The starting design is a nanobody set against a bacterial nucleotidyltransferase domain-containing protein, or possibly one domain of it. All structures and binding outcomes here are computed, not measured.

Target: MSAVSTTQLASRPAEVVREVARLAKEIFGQDVEVLWFGSWPRERARPHSDLDVAISAGRPIPPDKMGLLRDAVGEVPTLYEVDLVDLHAVGDRLKTEILRHGVRL

Starting nanobody: QVQLVESGGGLVQVGGSLRLSCVVSGSLSKIKLMGWYRQAPGKRREMVADIISNGYTDYAGSVKGRFTISRDNAKKTSYLQMNNVKPEDTGVYYCRLYSGTPYWGQGTQVTVSS

A model of the two together, with the target as the first chain:
């Protein structure tokens, strides 16, 4: 048994981010990449830490197109705040961090 | 039942133009996004162009400046105007939409000949 019970409480964040990834691929297409980053996948999250999710479409996503995803994610039943980031619209430091430490969904 | 029907595909010479149309039939509440994807033989399906219900457009880098997407919300129709076509534009073009659920057409062949 590989830490299932305690890890399953931590996996509620994973369930939320997997649903976010599903929505992103429905809206932007199956060829986008979705990365989970920040404190949770690095095992440094506090119980109320935000869920940080980056979308990579190979180019900047128009803000109104990203808005479709923000609206869909707002319908996901969760108490976590989900921070959506366009990988190709962030500064170089954050982009490097996401690419180095992010977990592909 | 919702159906997407593409038309306007065919043979076009390099540098020429072609206009694709996609008509949505059936009952659907709000079409938030309409778009076009394409697939060349042996390649993955790739995004070509999207248009959001408010008119904003998004294009793949390879077609920007050459292709134009538009939509007629009253007719539930999207159009892809393909100008200055290149051999790389050859493939099956799929209409798609998003309304909270994704829908796909059956595809229409575009072949660019030199």
């Amino acid at each position: 048994m590989s830490a299932v019970s305690t890890t399953q409480l931590a996996s509620r964040p994973a369930e939320v981010v997997r649903e976010v990834a599903r929505l992103a691929k429905e809206i932007f297409g199956q060829d986008v990449e979705v990365l989970w980053f920040g404190s949770w996948p690095r095992e440094r999250a506090r119980p109320h830490s935000d869920l940080d999710v980056a979308i990579s479409a190979g180019r900047p996503i128009p803000p109104d197109k990203m808005g479709l995803l923000r609206d869909a994610v707002g319908e996901v039943p969760t108490l976590y705040e989900v921070d959506l980031v366009d990988l190709h619209a962030v500064g170089d430091r954050l982009k490097t961090e996401i690419l180095r430490h992010g977990v592909r969904l | 039942q919702v159906q997407l029907v593409e038309s306007g595909g065919g043979l076009v010479q390099v540098g020429g133009s072609l206009r694709l149309s996609c008509v949505v039939s059936g009952s659907l509440s709000k079409i938030k996004l309409m778009g076009w994807y394409r697939q060349a033989p042996g390649k993955r399906r790739e995004m070509v162009a999207d248009i959001i219900s408010n008119g904003y457009t998004d294009y793949a880098g390879s077609v920007k400046g050459r292709f134009t997407i538009s939509r007629d919300n009253a007719k539930k129709t999207s159009y892809l105007q393909m100008n200055n076509v290149k051999p790389e534009d050859t493939g099956v073009y799929y209409c798609r939409l998003y309304s909270g659920t994704p829908y796909w057409g059956q595809g229409t062949q575009v072949t660019v000949s030199s």

Numbering runs sequentially along each chain, not by an antibody scheme. The nanobody's CDR2 lies over target R59, P62, D64 and K65, with salt bridges from D50 and D58. CDR3 meets target E26 and I27, L33 of CDR1 rests on target K65 and L68, and framework Y37 hydrogen-bonds to the backbone of target F28 and G29. Each step makes replacements in the reference, the best nanobody so far.

Step 1 is Y56→F + P102→A. Y56 in CDR2 lies against target D64, and P102 in CDR3 against target E26. In the prediction, the pair likely favors complex formation, and it becomes the reference. A102 keeps its contact, while F56 adds target P62. A ring without a hydroxyl may suit that nonpolar proline, though either replacement could be responsible.

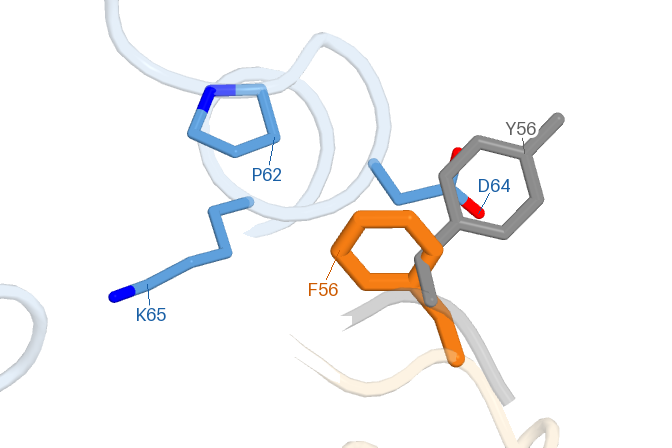
Y56→F beside target P62, D64 and K65, with the old side chain gray, the new one orange and target residues blue. Only one of the repeated predictions is pictured each time, with dashes for its possible hydrogen bonds; a bond that most other predictions lack is treated as absent in the text.

Step 2 is L33→I + I52→F + F56→Y + Y98→F. L33 touches target L68, I52 target D64 and K65, F56 target P62 and D64, and Y98 target E26 and I27. Our model estimates that binding is greatly diminished, so the reference stands. The variant cannot be placed reliably. Altered branching at 33 or extra bulk at 52 may spoil the fit.

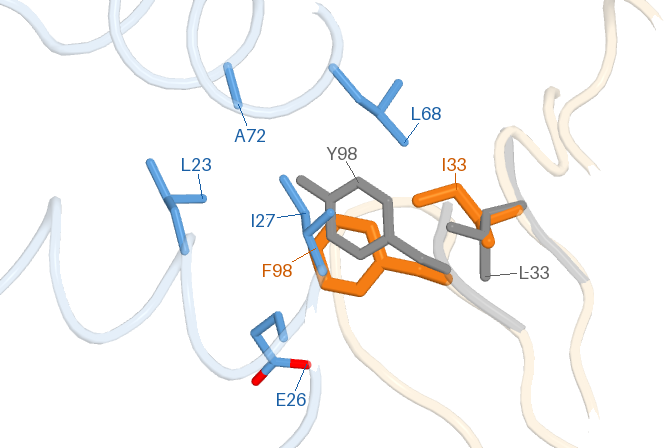
Y98→F and L33→I, overlaid on the reference pose, near target L23, E26, I27, L68 and A72.

Step 3 is K32→F + D58→Q. K32 in CDR1 grazes target L68, while D58 forms salt bridges with target R59 and K65 and lies against P62. As a result of these replacements, much predicted affinity is lost, and both are dropped. No dependable pose emerges. Glutamine lacks the charge that pairs with those two basic residues, a plausible cause.

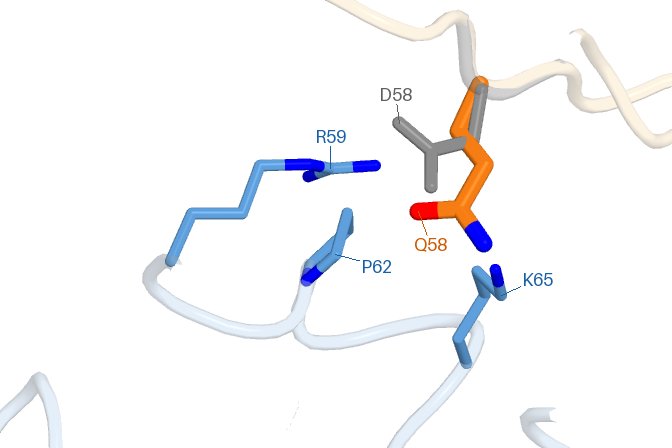
D58→Q, overlaid on the reference pose, near target R59, P62 and K65.

Step 4 is N54→L + D58→L. N54 hydrogen-bonds to target D64, and D58 pairs with target R59 and K65. The pair probably impairs modelled binding severely and is discarded. The binding mode is unresolved. Leucine offers neither hydrogen bonds nor charge, so it seems a poor partner for this charged patch.

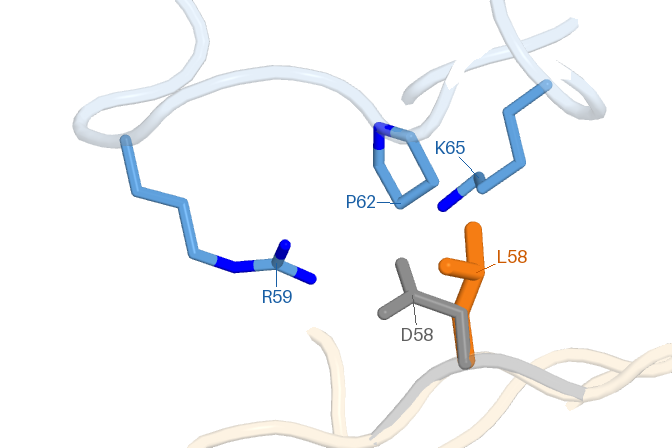
D58→L, overlaid on the reference pose, beside target R59, P62 and K65.

Step 5 is N54→R + T101→Y. N54 has its hydrogen bond to target D64, and T101 in CDR3 only brushes target E26. By prediction, the combination strongly disfavors complex formation and is not kept. R54 finds no lasting partner, Y101 still only brushes E26, and I52 loses target K65. Arginine complements D64 in charge but may be too long to stand in for asparagine.

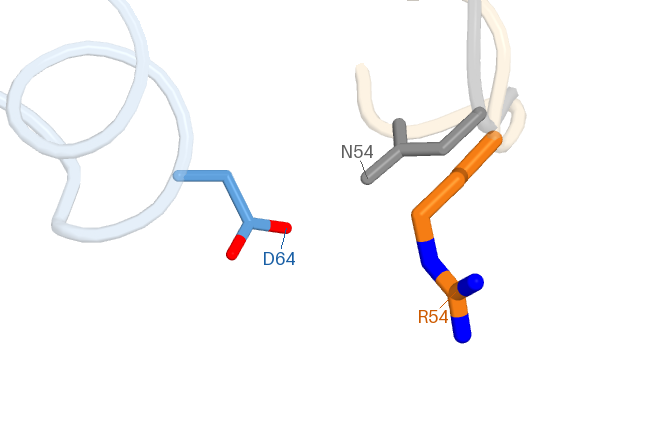
N54→R near target D64.

Step 6 is I52→L + Y98→F. I52 in CDR2 rests on target D64 and K65, and Y98 in CDR3 on target E26 and I27. Our model estimates that binding is boosted, and this becomes the reference. L52 keeps the same partners. F98 adds target L23 and A72, and T101 gains a hydrogen bond to target E26. Shedding the hydroxyl may let the ring settle into a hydrophobic patch between helices. Y98→F also appeared in step 2, which suggests its companions caused that loss.

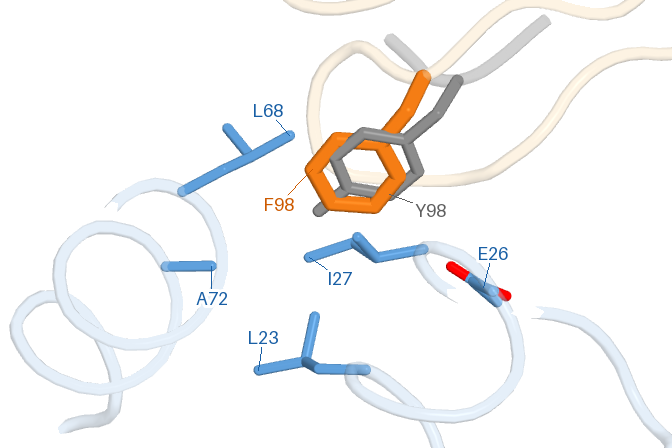
Y98→F among target L23, E26, I27, L68 and A72.

Step 7 is K32→Y + L52→F + S53→Q + N54→D. In this reference K32 touches target L68 and forms a salt bridge with target E75. L52 rests on target D64 and K65, S53 has no steady partner, and N54 bonds to D64. Predicted affinity falls sharply, and the set is dropped. There is no trustworthy pose. D54 would face a like charge, and Y32 cannot form the salt bridge; either could contribute.

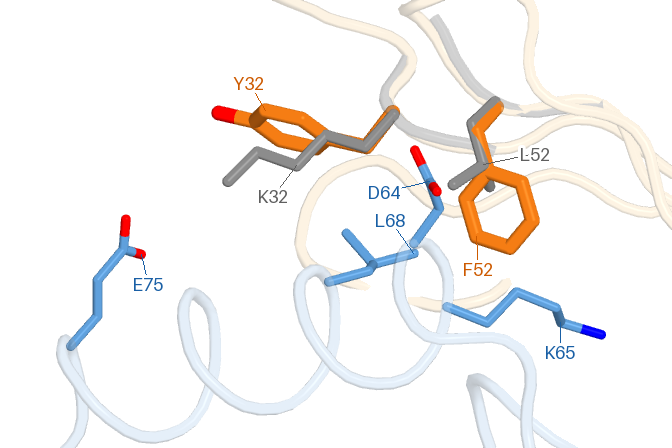
L52→F and K32→Y, overlaid on the reference pose, near target D64, K65, L68 and E75.

Step 8 is D50→E + R96→G + F98→Y + A102→L. D50 pairs with target K65, and R96 hydrogen-bonds to the backbone of target E26 and I27. F98 sits in the hydrophobic patch, and A102 bonds through its backbone to target E26. These replacements probably do great harm to computed binding, so none is kept. The complex is poorly defined. Glycine removes R96's bonding side chain, and glutamate may overreach K65.

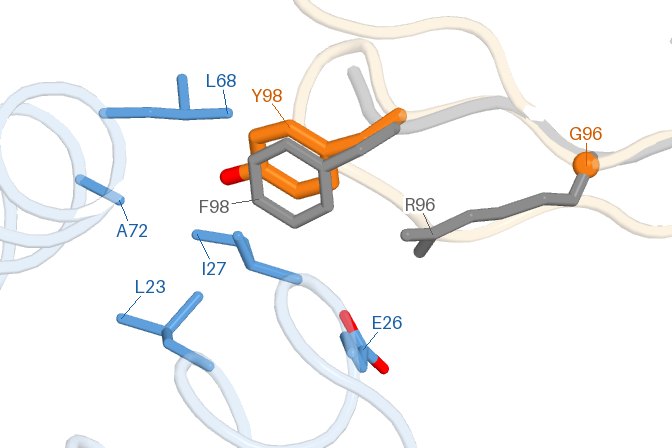
F98→Y and R96→G, overlaid on the reference pose, near target L23, E26, I27, L68 and A72.

Step 9 is L52→S + R96→Y. L52 covers target D64 and K65, while R96 holds the backbone of target E26 and I27, despite lying near the like charge of K65. The pair is predicted to weigh heavily against complex formation and is set aside. No clear pose results. Any relief of repulsion seems outweighed by losing arginine's hydrogen bonds, leucine's packing, or both.

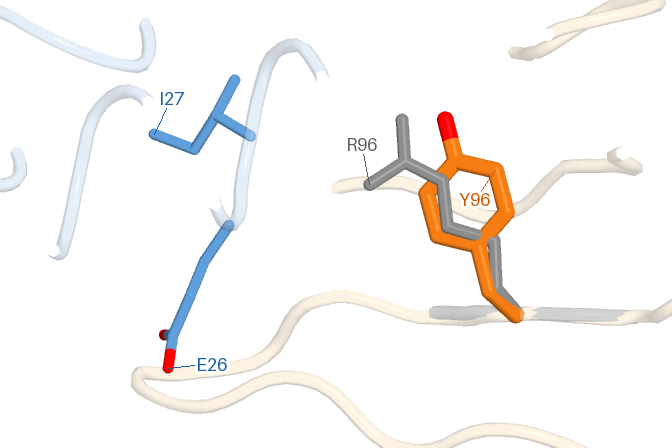
R96→Y, overlaid on the reference pose, beside target E26 and I27.

Step 10 is L33→Q + L52→G. These leucines lie against target L68 and target D64 and K65, respectively. Our model estimates far weaker binding, and the reference stays. The nanobody finds no settled position. A polar amide at 33 and no side chain at 52 would strip nonpolar surface from the middle of the interface.

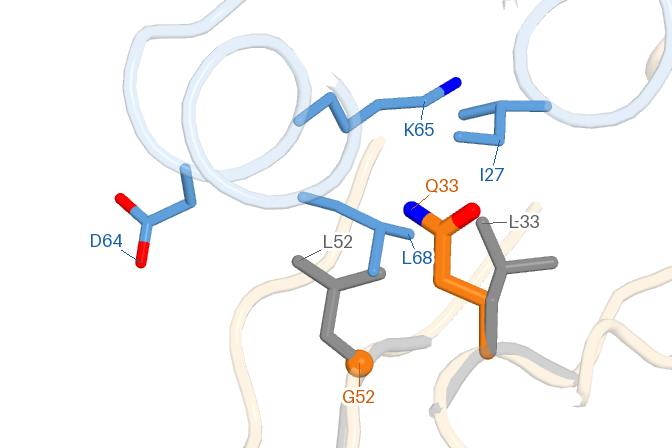
L33→Q and L52→G, overlaid on the reference pose, near target I27, D64, K65 and L68.

Step 11 is R96→L + G100→W + T101→K + A102→K, all in CDR3. R96 bonds to the backbone of target E26 and I27, G100 skims target R22, L23 and E26, and T101 and A102 both bond to E26. Much of the expected affinity is lost, and the set is discarded. Placement is uncertain. Lysines near a glutamate apparently cannot offset the disturbed hydrogen bonds or possible crowding by tryptophan.

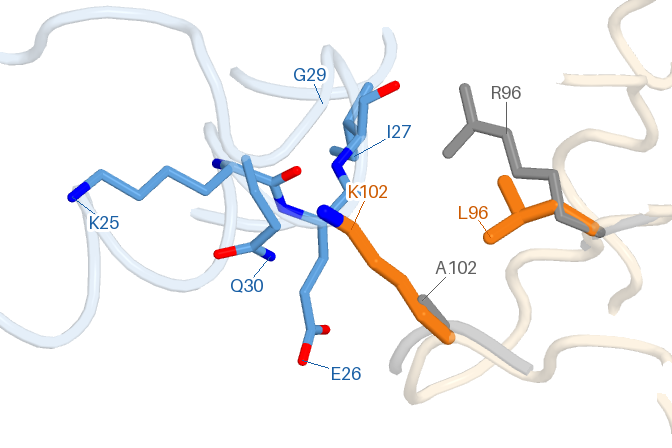
R96→L and A102→K, overlaid on the reference pose, near target K25, E26, I27, G29 and Q30.

Step 12 is L52→V + D58→V. L52 lies on target D64 and K65, and D58 bridges target R59 and K65. Modelled binding is probably much impaired, so the reference holds. No convincing pose is found. Every variant that neutralizes 58 has now fared badly, which points to its charge, although each carried a second replacement.

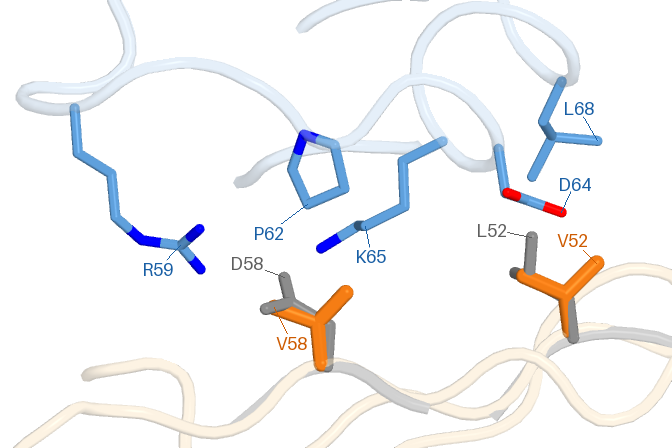
D58→V and L52→V, overlaid on the reference pose, near target R59, P62, D64, K65 and L68.

Step 13 is L33→Y + D50→T + L52→E + N54→T. L33 touches target L68, D50 pairs with target K65, L52 covers target D64 and K65, and N54 bonds to D64. The set is computed to strongly disfavor complex formation and is dropped. The pose is indeterminate. Losing a salt bridge while putting an acid beside D64 could explain this, but four changes obscure the cause.

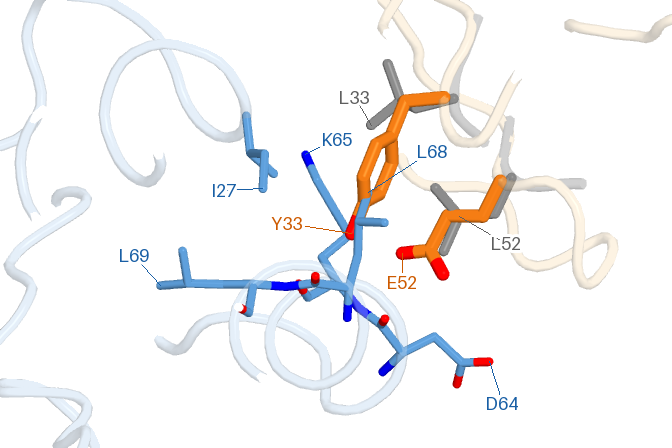
L33→Y and L52→E, overlaid on the reference pose, near target I27, D64, K65, L68 and L69.

Step 14 is K32→L + F56→R. K32 contacts target L68 and E75, and F56 lies on target P62 and D64. Our model estimates diminished binding, and the reference is unchanged. L32 keeps L68 but gives up the salt bridge. R56 trades the ring's packing for a salt bridge with D64, and T101 loses its bond to target E26. The new ion pair seems not to repay these losses.

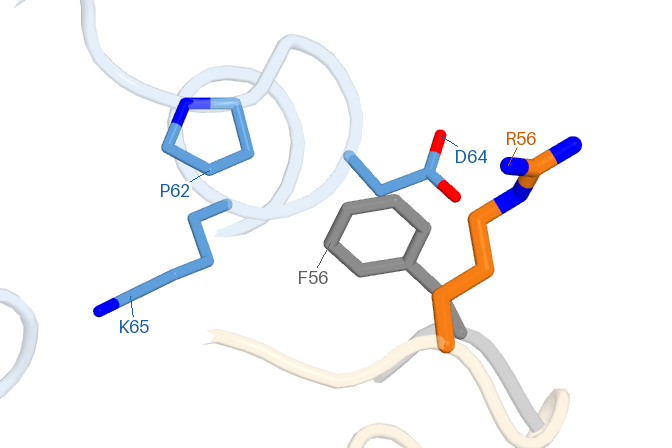
F56→R beside target P62, D64 and K65.

Step 15 is K32→S + L33→G + D58→E + Y59→F. K32 and L33 flank target L68, with K32 also reaching target E75. D58 pairs with target R59 and K65, while the nanobody's Y59 now only grazes target R59. Predicted affinity drops steeply, and nothing is carried forward. The variant has no reliable pose. E58 preserves the charge, so its extra length or the lost CDR1 contacts may be responsible.

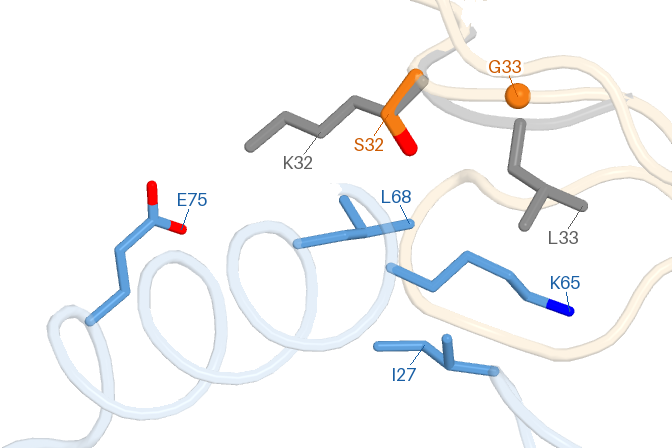
K32→S and L33→G, overlaid on the reference pose, near target I27, K65, L68 and E75.

Step 16 is D50→N + T101→A. D50 forms a salt bridge with target K65, and T101 a hydrogen bond with target E26. The pair probably weakens predicted binding greatly and is not adopted. The pose becomes uncertain. Asparagine keeps aspartate's shape without its charge, and alanine lacks threonine's hydroxyl, so one or both polar links appear important.

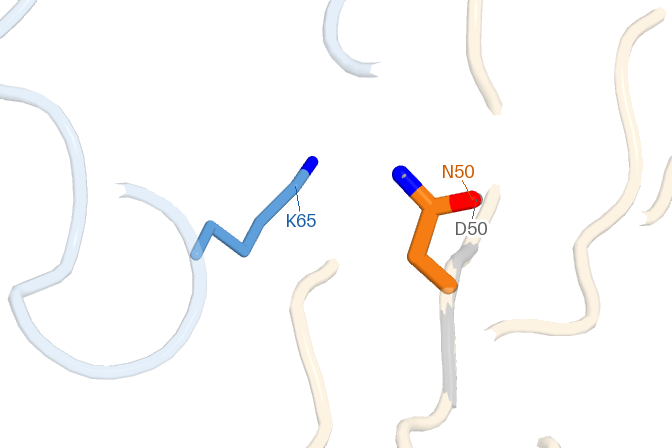
D50→N, overlaid on the reference pose, beside target K65.

Step 17 is L28→I + K30→R + K32→R + S53→D. Of these nanobody residues, only K32 steadily touches the target, at L68 and E75. The set likely favors complex formation in the model and becomes the reference. R32 keeps L68 and now pairs with target D71, while I28, R30 and D53 make no steady contact. Arginine's broad charged tip may suit this acidic stretch of helix, though indirect effects of the other three cannot be excluded.

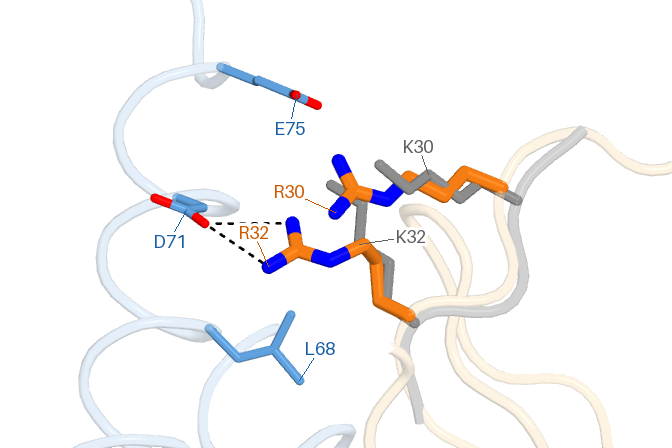
K32→R and K30→R, with target L68, D71 and E75.

Step 18 is R32→H + L52→E. R32 lies on target L68 and pairs with target D71, and L52 rests on target D64 and K65. Our model estimates a large loss of binding, so the reference remains. No firm pose emerges. Histidine is shorter and mostly neutral, and glutamate again brings a like charge toward D64; both could hurt.

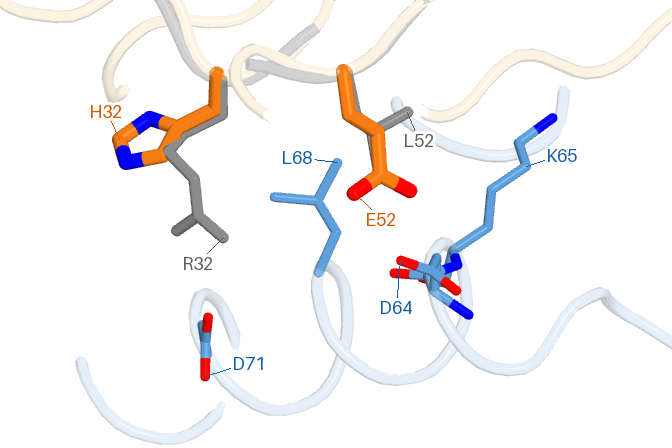
L52→E and R32→H, overlaid on the reference pose, near target D64, K65, L68 and D71.

Step 19 is R32→Y + F56→Y. R32 contacts target L68 and D71, and F56 now spans target P62, D64 and K65. As a result of the pair, predicted affinity is lost, and it is not kept. Y32 still touches L68 but has no salt bridge, and Y56 loses K65. This fits a preference for positive charge at 32 and an unhydroxylated ring at 56, without separating the two.

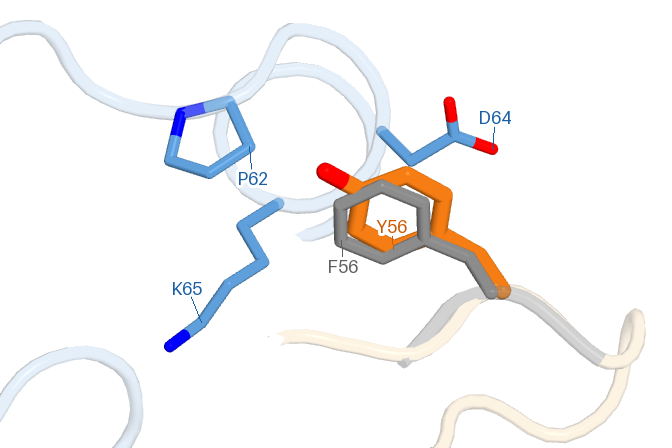
F56→Y beside target P62, D64 and K65.

The best design overall is the reference from step 17, carrying L28→I + K30→R + K32→R + I52→L + S53→D + Y56→F + Y98→F + P102→A. It is predicted to bind far better than the start, with a confidently modelled interface.

Final nanobody: QVQLVESGGGLVQVGGSLRLSCVVSGSISRIRLMGWYRQAPGKRREMVADILDNGFTDYAGSVKGRFTISRDNAKKTSYLQMNNVKPEDTGVYYCRLFSGTAYWGQGTQVTVSS

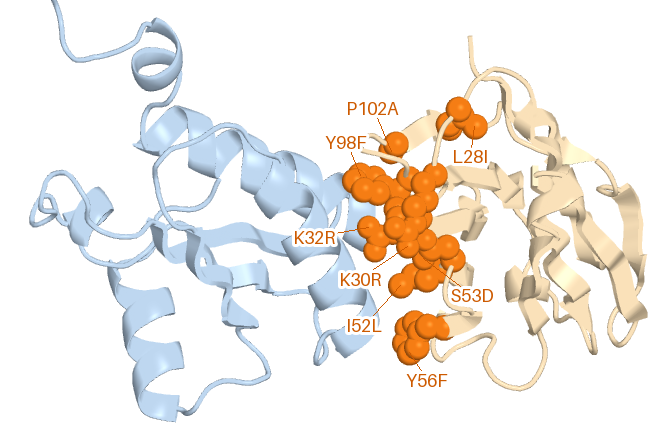
The whole final complex, with the target pale blue, the nanobody pale orange and side chains that differ from the start as orange spheres.

Against this target, the predictions favor nonpolar packing bordered by matched charges. Phenylalanine at 98 covers target L23, E26, I27, L68 and A72, and phenylalanine at 56 covers target P62, D64 and K65. Leucine suits 33, against target L68, and 52, against target D64 and K65. Aspartates at 50 and 58 meet target K65, with D58 also reaching target R59, and a long basic residue at 32 reaches target D71 or E75. N54 bonds to target D64, R96 to the backbone of target E26 and I27, and a small alanine at 102 rests on E26. The framework, never varied, contributes Y37 to the backbone of target F28 and R44 to target D31.

The predictions argue against neutralizing 32, 50 or 58, replacing L33, N54 or R96, and putting aromatic, smaller or acidic side chains at 52. Because every step combines replacements, these preferences are inferences rather than isolated effects. The favored changes at the interface are modest ones that refine packing while keeping its charges and hydrogen-bonding side chains in play.